# Editing a minibinder against a Terrabacteria ubiquitin-like domain-containing protein

The target was a ubiquitin-like domain-containing protein from the Terrabacteria group.

Target sequence: MSATATPSKVRLFLEDHTGNKRREARVAAEAPVRELVPAVITALGLPTTDPRGRPQHYHLAYENRQLQMEETLEAAGVVEGATLTVVPEMTAG

Starting minibinder: MKNKEEKEELLYELRRMMSQLVFNNAKNILDLDDSPEDRLKIFKNILEQFSKMSLKELEEYFEYLAKYFKFYKEELKEIREFFEEILKLQ

Predicted structure:
């Protein structure tokens, strides 16, 4: 079986909720959202802590829908060229 | 106190280890089109953020990371041991 018959990665645009930071990446379609969130935060250089010094929580959004942490990009219907938005959560722990 | 220099060295290594963990996770999950210069910039940003954290803030962030980093058990164990060593010097 050739590599061209079963691509395992999807080309995406990753951006923050302001639109000021944007980066192209290839991401494994079977990766769960939970594992993607810290990686995207890192790649975009987003703040790691909130003003109280606690970890800043984020979620990923796709087409105005918040992705669930155990959902995969494939199951969410994320296709080549899609944009994922990283949105900070205001629900402090 | 002789422990001050040792504590500072351990704290630097702790921050470096945590930065490496976070960077490796991003590199493993995201195939970014980056140069060696871009990779260094990403790593430096992580290290800068961790360098601004108090030990308590750093510990809280480490526990946050530990909830999500299933594939990094050995690295998490090493970092936790560094926290323990630093606390012995207090």
């Amino acid at each position: 079986m050739s590599a061209t018959a079963t691509p395992s990665k999807v080309r995406l645009f990753l951006e923050d909720h302001t639109g000021n930071k944007r980066r192209e990446a290839r991401v494994a379609a079977e990766a769960p959202v939970r594992e993607l969130v810290p990686a995207v935060i890192t790649a975009l250089g987003l703040p790691t802590t909130d003003p109280r010094g606690r970890p800043q929580h984020y979620h990923l959004a796709y087409e105005n829908r918040q992705l669930q942490m155990e959902e995969t990009l494939e199951a969410a219907g994320v296709v080549e060229g899609a944009t994922l938005t990283v949105v900070p959560e205001m629900t402090a722990g | 106190m002789k422990n001050k220099e040792e504590k500072e060295e351990l704290l630097y290594e702790l921050r470096r280890m945590m930065s490496q963990l976070v960077f490796n996770n991003a590199k493993n999950i995201l195939d970014l089109d980056d140069s060696p210069e871009d990779r260094l910039k990403i790593f430096k940003n992580i290290l800068e953020q961790f360098s601004k954290m108090s030990l308590k803030e750093l510990e809280e962030y480490f526990e946050y990371l530990a909830k999500y980093f299933k594939f990094y058990k050995e690295e998490l164990k090493e970092i936790r041991e560094f926290f323990e060593e630093i606390l012995k010097l207090q």

All structures and binding effects described here were computed, so however plausible they look, they remain unmeasured predictions.

## Round 1: N25W + L30V

In the binder's first helix, Asn25 grazed the target's Glu35, Pro38 and Ala39, while Leu30 rested against target Leu14, Val27, Ala39 and Val40. The pair ranked lower than the starting design, which remained the baseline. Trp25 settled against Pro38 and Ala39, but Val30 traded Leu14 for Ala43. Valine's shorter reach into this hydrophobic patch may have contributed.

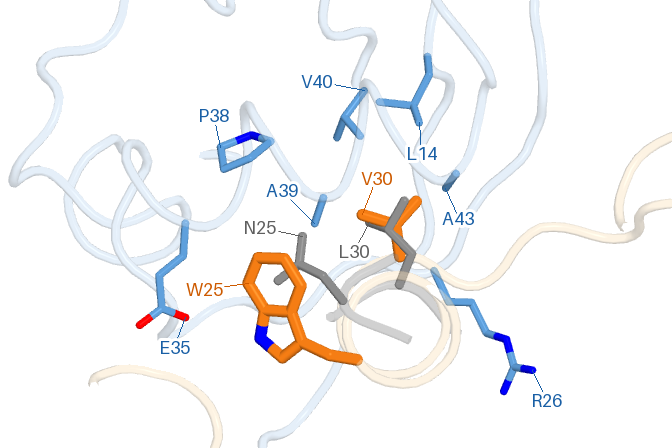
N25W and L30V near target Leu14, Pro38 and Ala39, with old side chains gray, new ones orange and target residues blue. These views use one predicted model apiece and draw its polar contacts as dashes; only those that persist from model to model count as bonds in the text.

## Round 2: N25R + I29N

Asn25 changed again, along with binder Ile29, which lay against the target's Glu35, Leu36 and Ala39. The edits were predicted to be harmless but brought no gain, and were not kept. Arg25 only brushed Ala39. Asn29 kept Leu36 and hydrogen-bonded to the backbone of target Ala28 and Glu35, perhaps offsetting the lost hydrophobic contact.

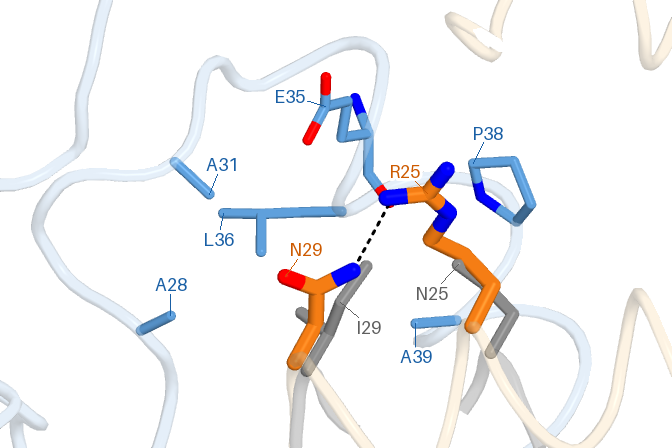
N25R and I29N beside target Ala28, Glu35, Leu36 and Ala39.

## Round 3: A26S + E57N

Binder Ala26 sat against the target's helical Ala39 and Thr42, and Glu57, in the binder's third helix, met target Gly53. This variant ranked level with the baseline and was set aside. Both new residues kept those contacts and added backbone hydrogen bonds, Ser26 to Ala39 and Asn57 to Gly53. Such bonds may merely replace ones made with water.

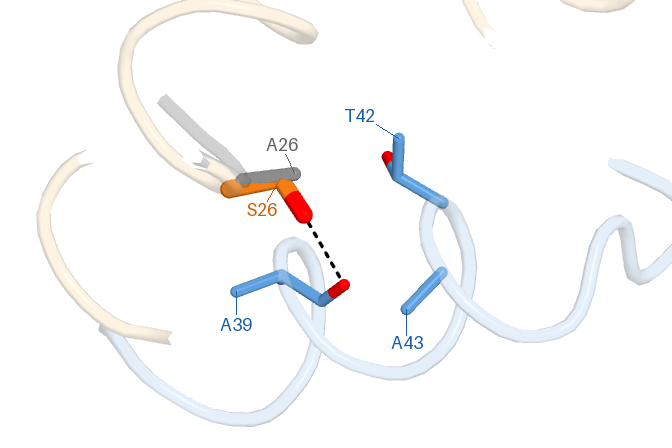
A26S beside target Ala39, Thr42 and Ala43.

## Round 4: I42N + K70W

Ile42, in the binder's second helix, lightly touched target Arg23 and Thr42. The binder's loop residue Lys70 lay against the like-charged target Arg34. The variant was predicted to bind more weakly. Asn42 hydrogen-bonded to Thr42's backbone, and Trp70 stayed against Arg34 without the repulsion. Both changes looked favorable, so the contacts left the decline unexplained.

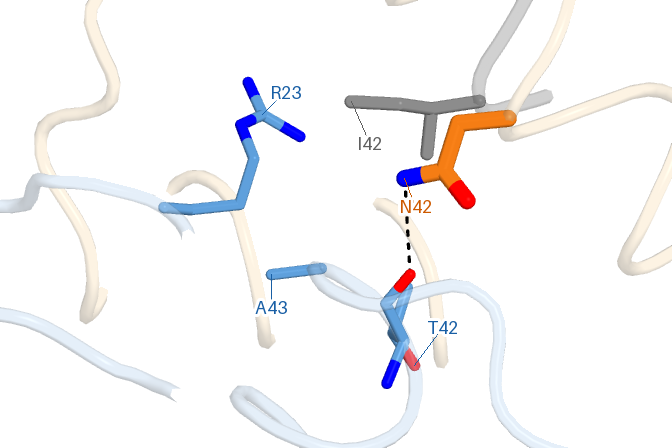
I42N near target Arg23, Thr42 and Ala43.

## Round 5: M53A

Met53, in a binder loop, leaned on the target's Thr49. Trimming it to alanine was predicted to be harmful. Ala53 made no lasting target contact, and binder Asp31 lost its salt bridges to target Lys9 and Arg26. A methyl group was probably too short to reach the target's loop.

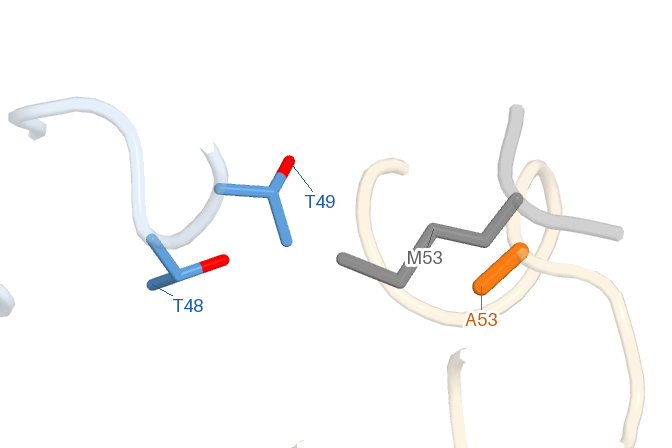
M53A next to target Thr48 and Thr49.

## Round 6: Y61T + Y64F

These tyrosines in the binder's third helix faced a target loop, Tyr61 touching Thr48 and Pro55, and Tyr64 touching Pro55 and His57. The double edit underperformed in silico. Phe64 preserved both contacts, whereas Thr61 only skimmed the loop. Losing the broad ring at position 61 was the likelier cause, since aromatic faces sit well against proline.

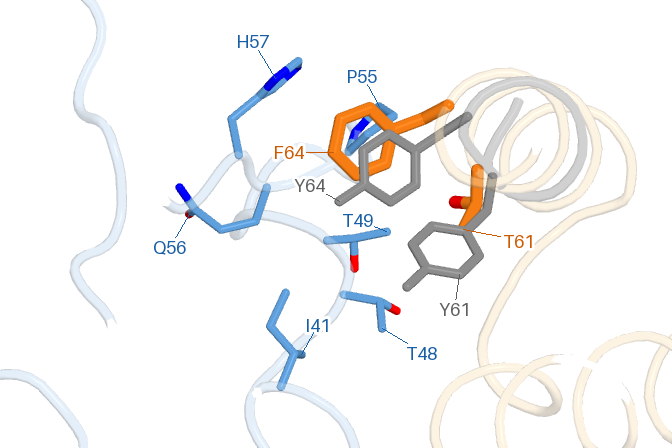
Y61T and Y64F around target Thr48, Pro55 and His57.

## Round 7: D31G

Asp31, in the loop after the binder's first helix, formed salt bridges with target Lys9 and Arg26, plus a backbone hydrogen bond with Arg26. Glycine here was predicted to be advantageous, and the variant became the baseline.

Gly31 scarcely met Arg26, but binder Leu30 took over the backbone bond and shifted from target Val27 to Ala25. Binder Ile42 closed in on Thr42, while Leu32 drew back from target Ala25 and Ala43. Glycine's flexibility may have let the loop settle more comfortably, outweighing the lost salt bridges.

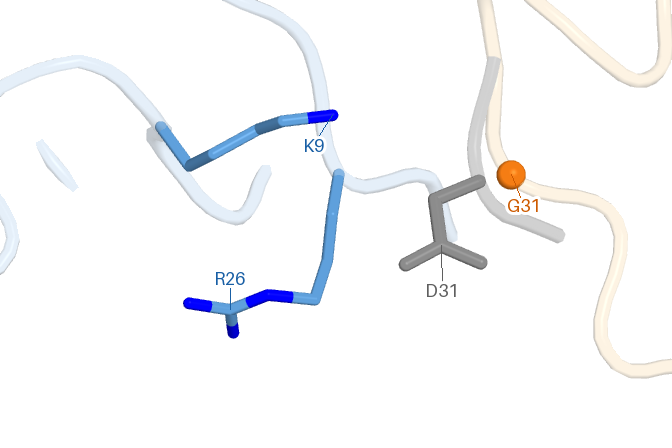
D31G facing target Lys9 and Arg26.

## Round 8: Q49S + F50A

Gln49, in the binder's second helix, hydrogen-bonded to the backbone of target Leu46 and Thr48, and to Thr48's side chain. Its neighbor Phe50 just reached Thr48. The pair ranked far below the D31G baseline, and the binder could not be placed reliably. Serine was probably too short to reproduce those bonds, though removing phenylalanine could also have loosened the binder's fold.

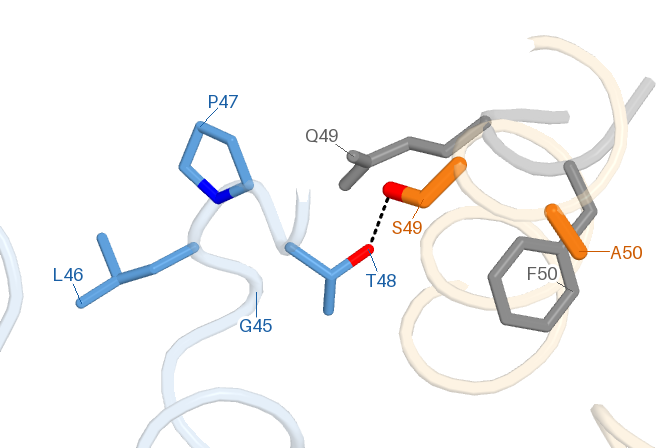
Q49S and F50A by target Leu46, Pro47 and Thr48.

## Round 9: Y61H

This time binder Tyr61, lying against target Thr48 and Pro55, changed alone. Histidine was predicted to be severely damaging. His61 retained both contacts, although binder Ile42 slipped off Thr42. The contacts hardly explained so large a drop, but the site may prefer a larger, less polar ring, consistent with the earlier threonine result.

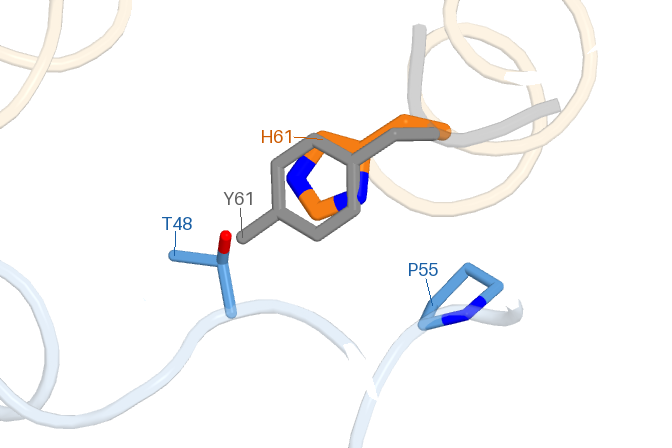
Y61H against target Thr48 and Pro55.

## Round 10: A26G + Q49N

Binder Ala26 had nestled against target Ala39 and Thr42, while Gln49 supplied hydrogen bonds to Leu46 and Thr48. Shortening both was predicted to weaken binding drastically. No dependable binding arrangement emerged. Asparagine may have held its amide too far from the target's backbone, and glycine may have destabilized the first helix.

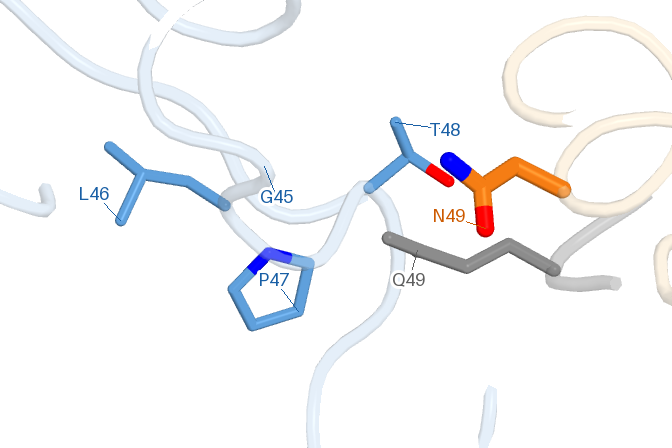
Q49N near target Leu46, Pro47 and Thr48.

## Round 11: Q49P + F69Q

Binder Gln49, the partner of target Leu46 and Thr48, changed together with Phe69, a binder loop residue covering target Pro38. The variant underperformed badly in silico, and its position on the target was uncertain. Proline cannot donate glutamine's hydrogen bonds and tends to disrupt helices. A polar residue over Pro38 may have added to the cost.

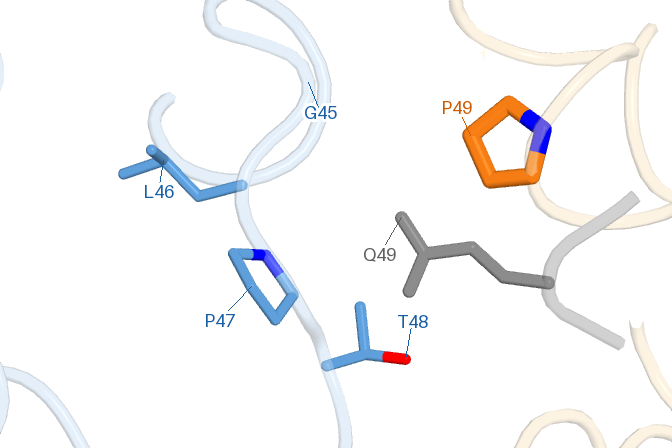
Q49P alongside target Leu46, Pro47 and Thr48.

## Round 12: L32K + I42M

The binder's loop residue Leu32 made glancing contact with target Arg23 and Ala43, and its Ile42 rested on Thr42. These edits ranked much lower. Met42 still met Thr42, but Lys32 had no stable partner. Binder Leu30 lost target Leu14 and Val40, and binder Asp34 lost its salt bridge to Arg23. A positive charge near that arginine may have displaced the loop.

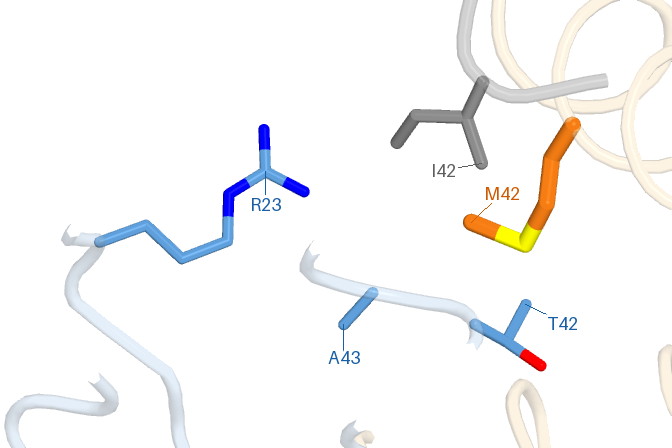
I42M close to target Arg23, Thr42 and Ala43.

## Round 13: Y64K + L65P

In the binder's third helix, Tyr64 lay across target Pro55 and His57, and Leu65 brushed Pro38. The combination was predicted to be very harmful, and modelling gave no trustworthy complex. Proline could have kinked the helix, while lysine offered no aromatic face to the target's loop. Either might have been enough.

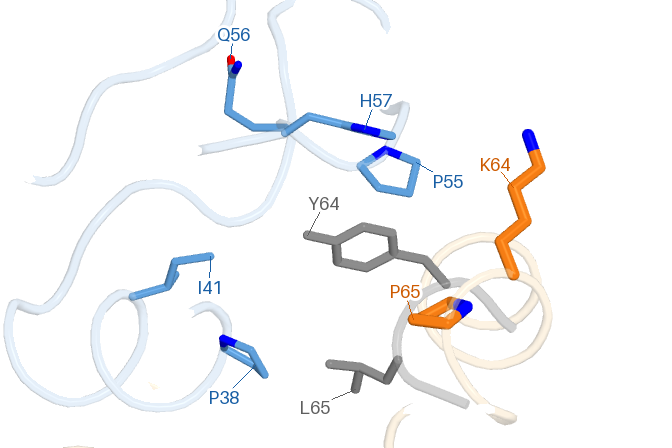
Y64K and L65P laid onto the earlier design's pose, near target Pro38, Pro55 and His57.

## Round 14: D34K + F69I

Binder Asp34 formed a loop salt bridge with target Arg23, and Phe69 covered target Pro38. The variant was predicted to bind far more weakly. Ile69 still touched Pro38, but Lys34 put a positive charge beside Arg23, and binder Ile42 lost Thr42. Turning attraction into repulsion was the more obvious suspect, though neither edit was tested alone.

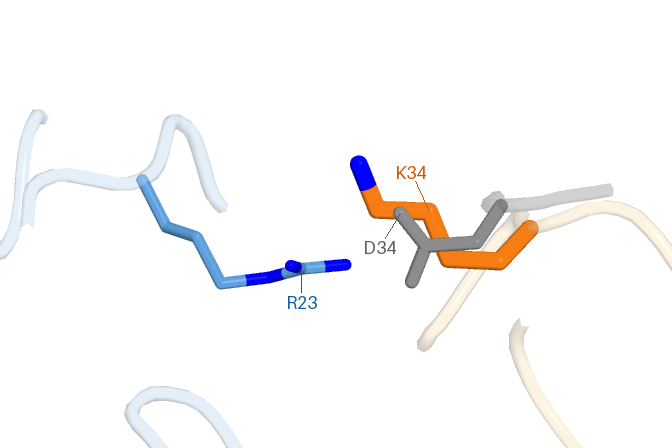
D34K opposite target Arg23.

## Round 15: E60T

Glu60, in the binder's third helix, lay along target Arg54 and Pro55. Threonine ranked far lower. It kept Pro55 but no longer reached Arg54. A long, acidic side chain may suit that arginine's surroundings, and threonine's branched shape is also less favorable in a helix.

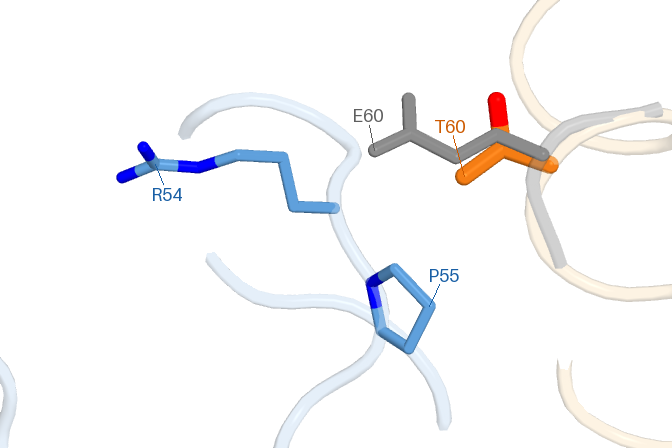
E60T beside target Arg54 and Pro55.

## Round 16: F69M + F71K

Two binder loop phenylalanines faced the target's helix, Phe69 at Pro38 and Phe71 at Glu35. Replacing them outperformed the baseline in silico, and both edits were carried forward with D31G. Binder Met69 maintained the Pro38 contact, and Lys71 formed a salt bridge with Glu35. Lysine plausibly suited that acidic partner better than a hydrophobic ring, although the gain could only be credited to the pair.

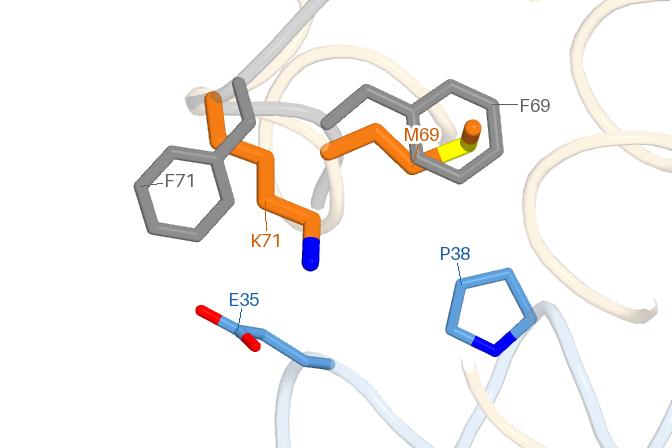
F69M and F71K facing target Pro38 and Glu35.

## Round 17: V22I + N45D

Val22, in the binder's first helix, grazed target Thr42, and Asn45, in its second, grazed target Gly45. Against the new baseline, the edits were predicted to be highly damaging. Ile22 pressed onto Thr42, while Asp45 made no consistent contact. Binder Ile42 lost Thr42, and binder Asp33 lost its salt bridge to target Arg26. The larger isoleucine may have crowded its neighbor away.

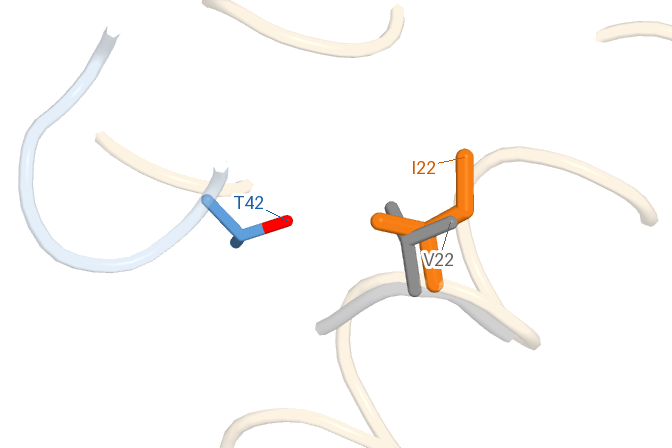
V22I next to target Thr42.

## Round 18: V22A + A26Q

Binder Val22 had only a light hold on target Thr42, while Ala26 fitted against Ala39 and Thr42. This pair ranked much lower too. Both positions kept their contacts, but the following loop rearranged. Binder Leu32 gained target Arg23 and Ala25, while Asp33 and Asp34 lost their salt bridges. Glutamine may have been too bulky where serine had been tolerated.

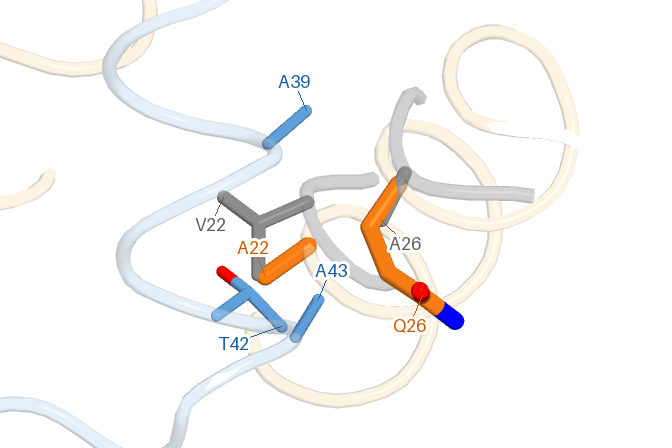
V22A and A26Q by target Ala39, Thr42 and Ala43.

## The final design

The best design combined D31G + F69M + F71K. It ranked far above the starting design, with a confidently predicted interface.

Final sequence: MKNKEEKEELLYELRRMMSQLVFNNAKNILGLDDSPEDRLKIFKNILEQFSKMSLKELEEYFEYLAKYMKKYKEELKEIREFFEEILKLQ

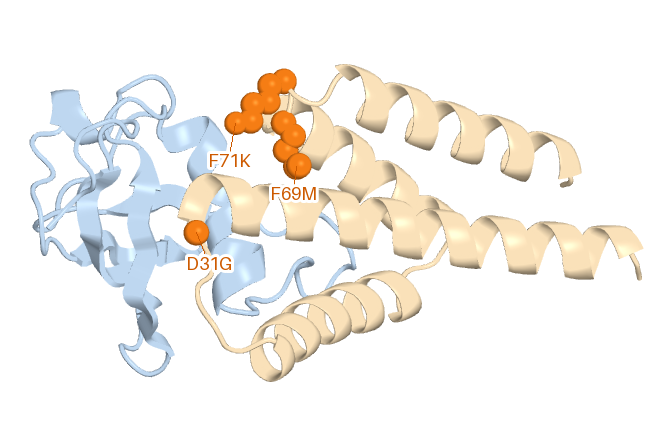
The final complex, with the target pale blue, the binder pale orange and side chains that differ from the start as orange spheres.

## What this target wants from a binder

Along the binder's first helix, the predictions favored a small residue at 26 against target Ala39 and Thr42, and leucine at 30 reaching Leu14. In the next loop they favored glycine at 31, with acidic residues at 33 and 34 facing target Arg26 and Arg23.

At the target's loop from Leu46 to His57, the favored binder residues were glutamine at 49 for hydrogen bonding, methionine at 53, glutamate at 60, tyrosine at 61 and an aromatic ring at 64. Binder Tyr68, Met69 and Lys71 completed the interface, with hydrophobic cover for target Pro38 and a positive charge for Glu35.

The predictions argued against shortening the side chains that reach the target's loop, adding bulk at binder position 26, placing lysine near target Arg23, and putting proline in the binder's helices. The clearest evidence came from the single edits at binder positions 31, 53, 60 and 61. The other preferences, including that for Gln49, were inferred from paired edits or modelled contacts.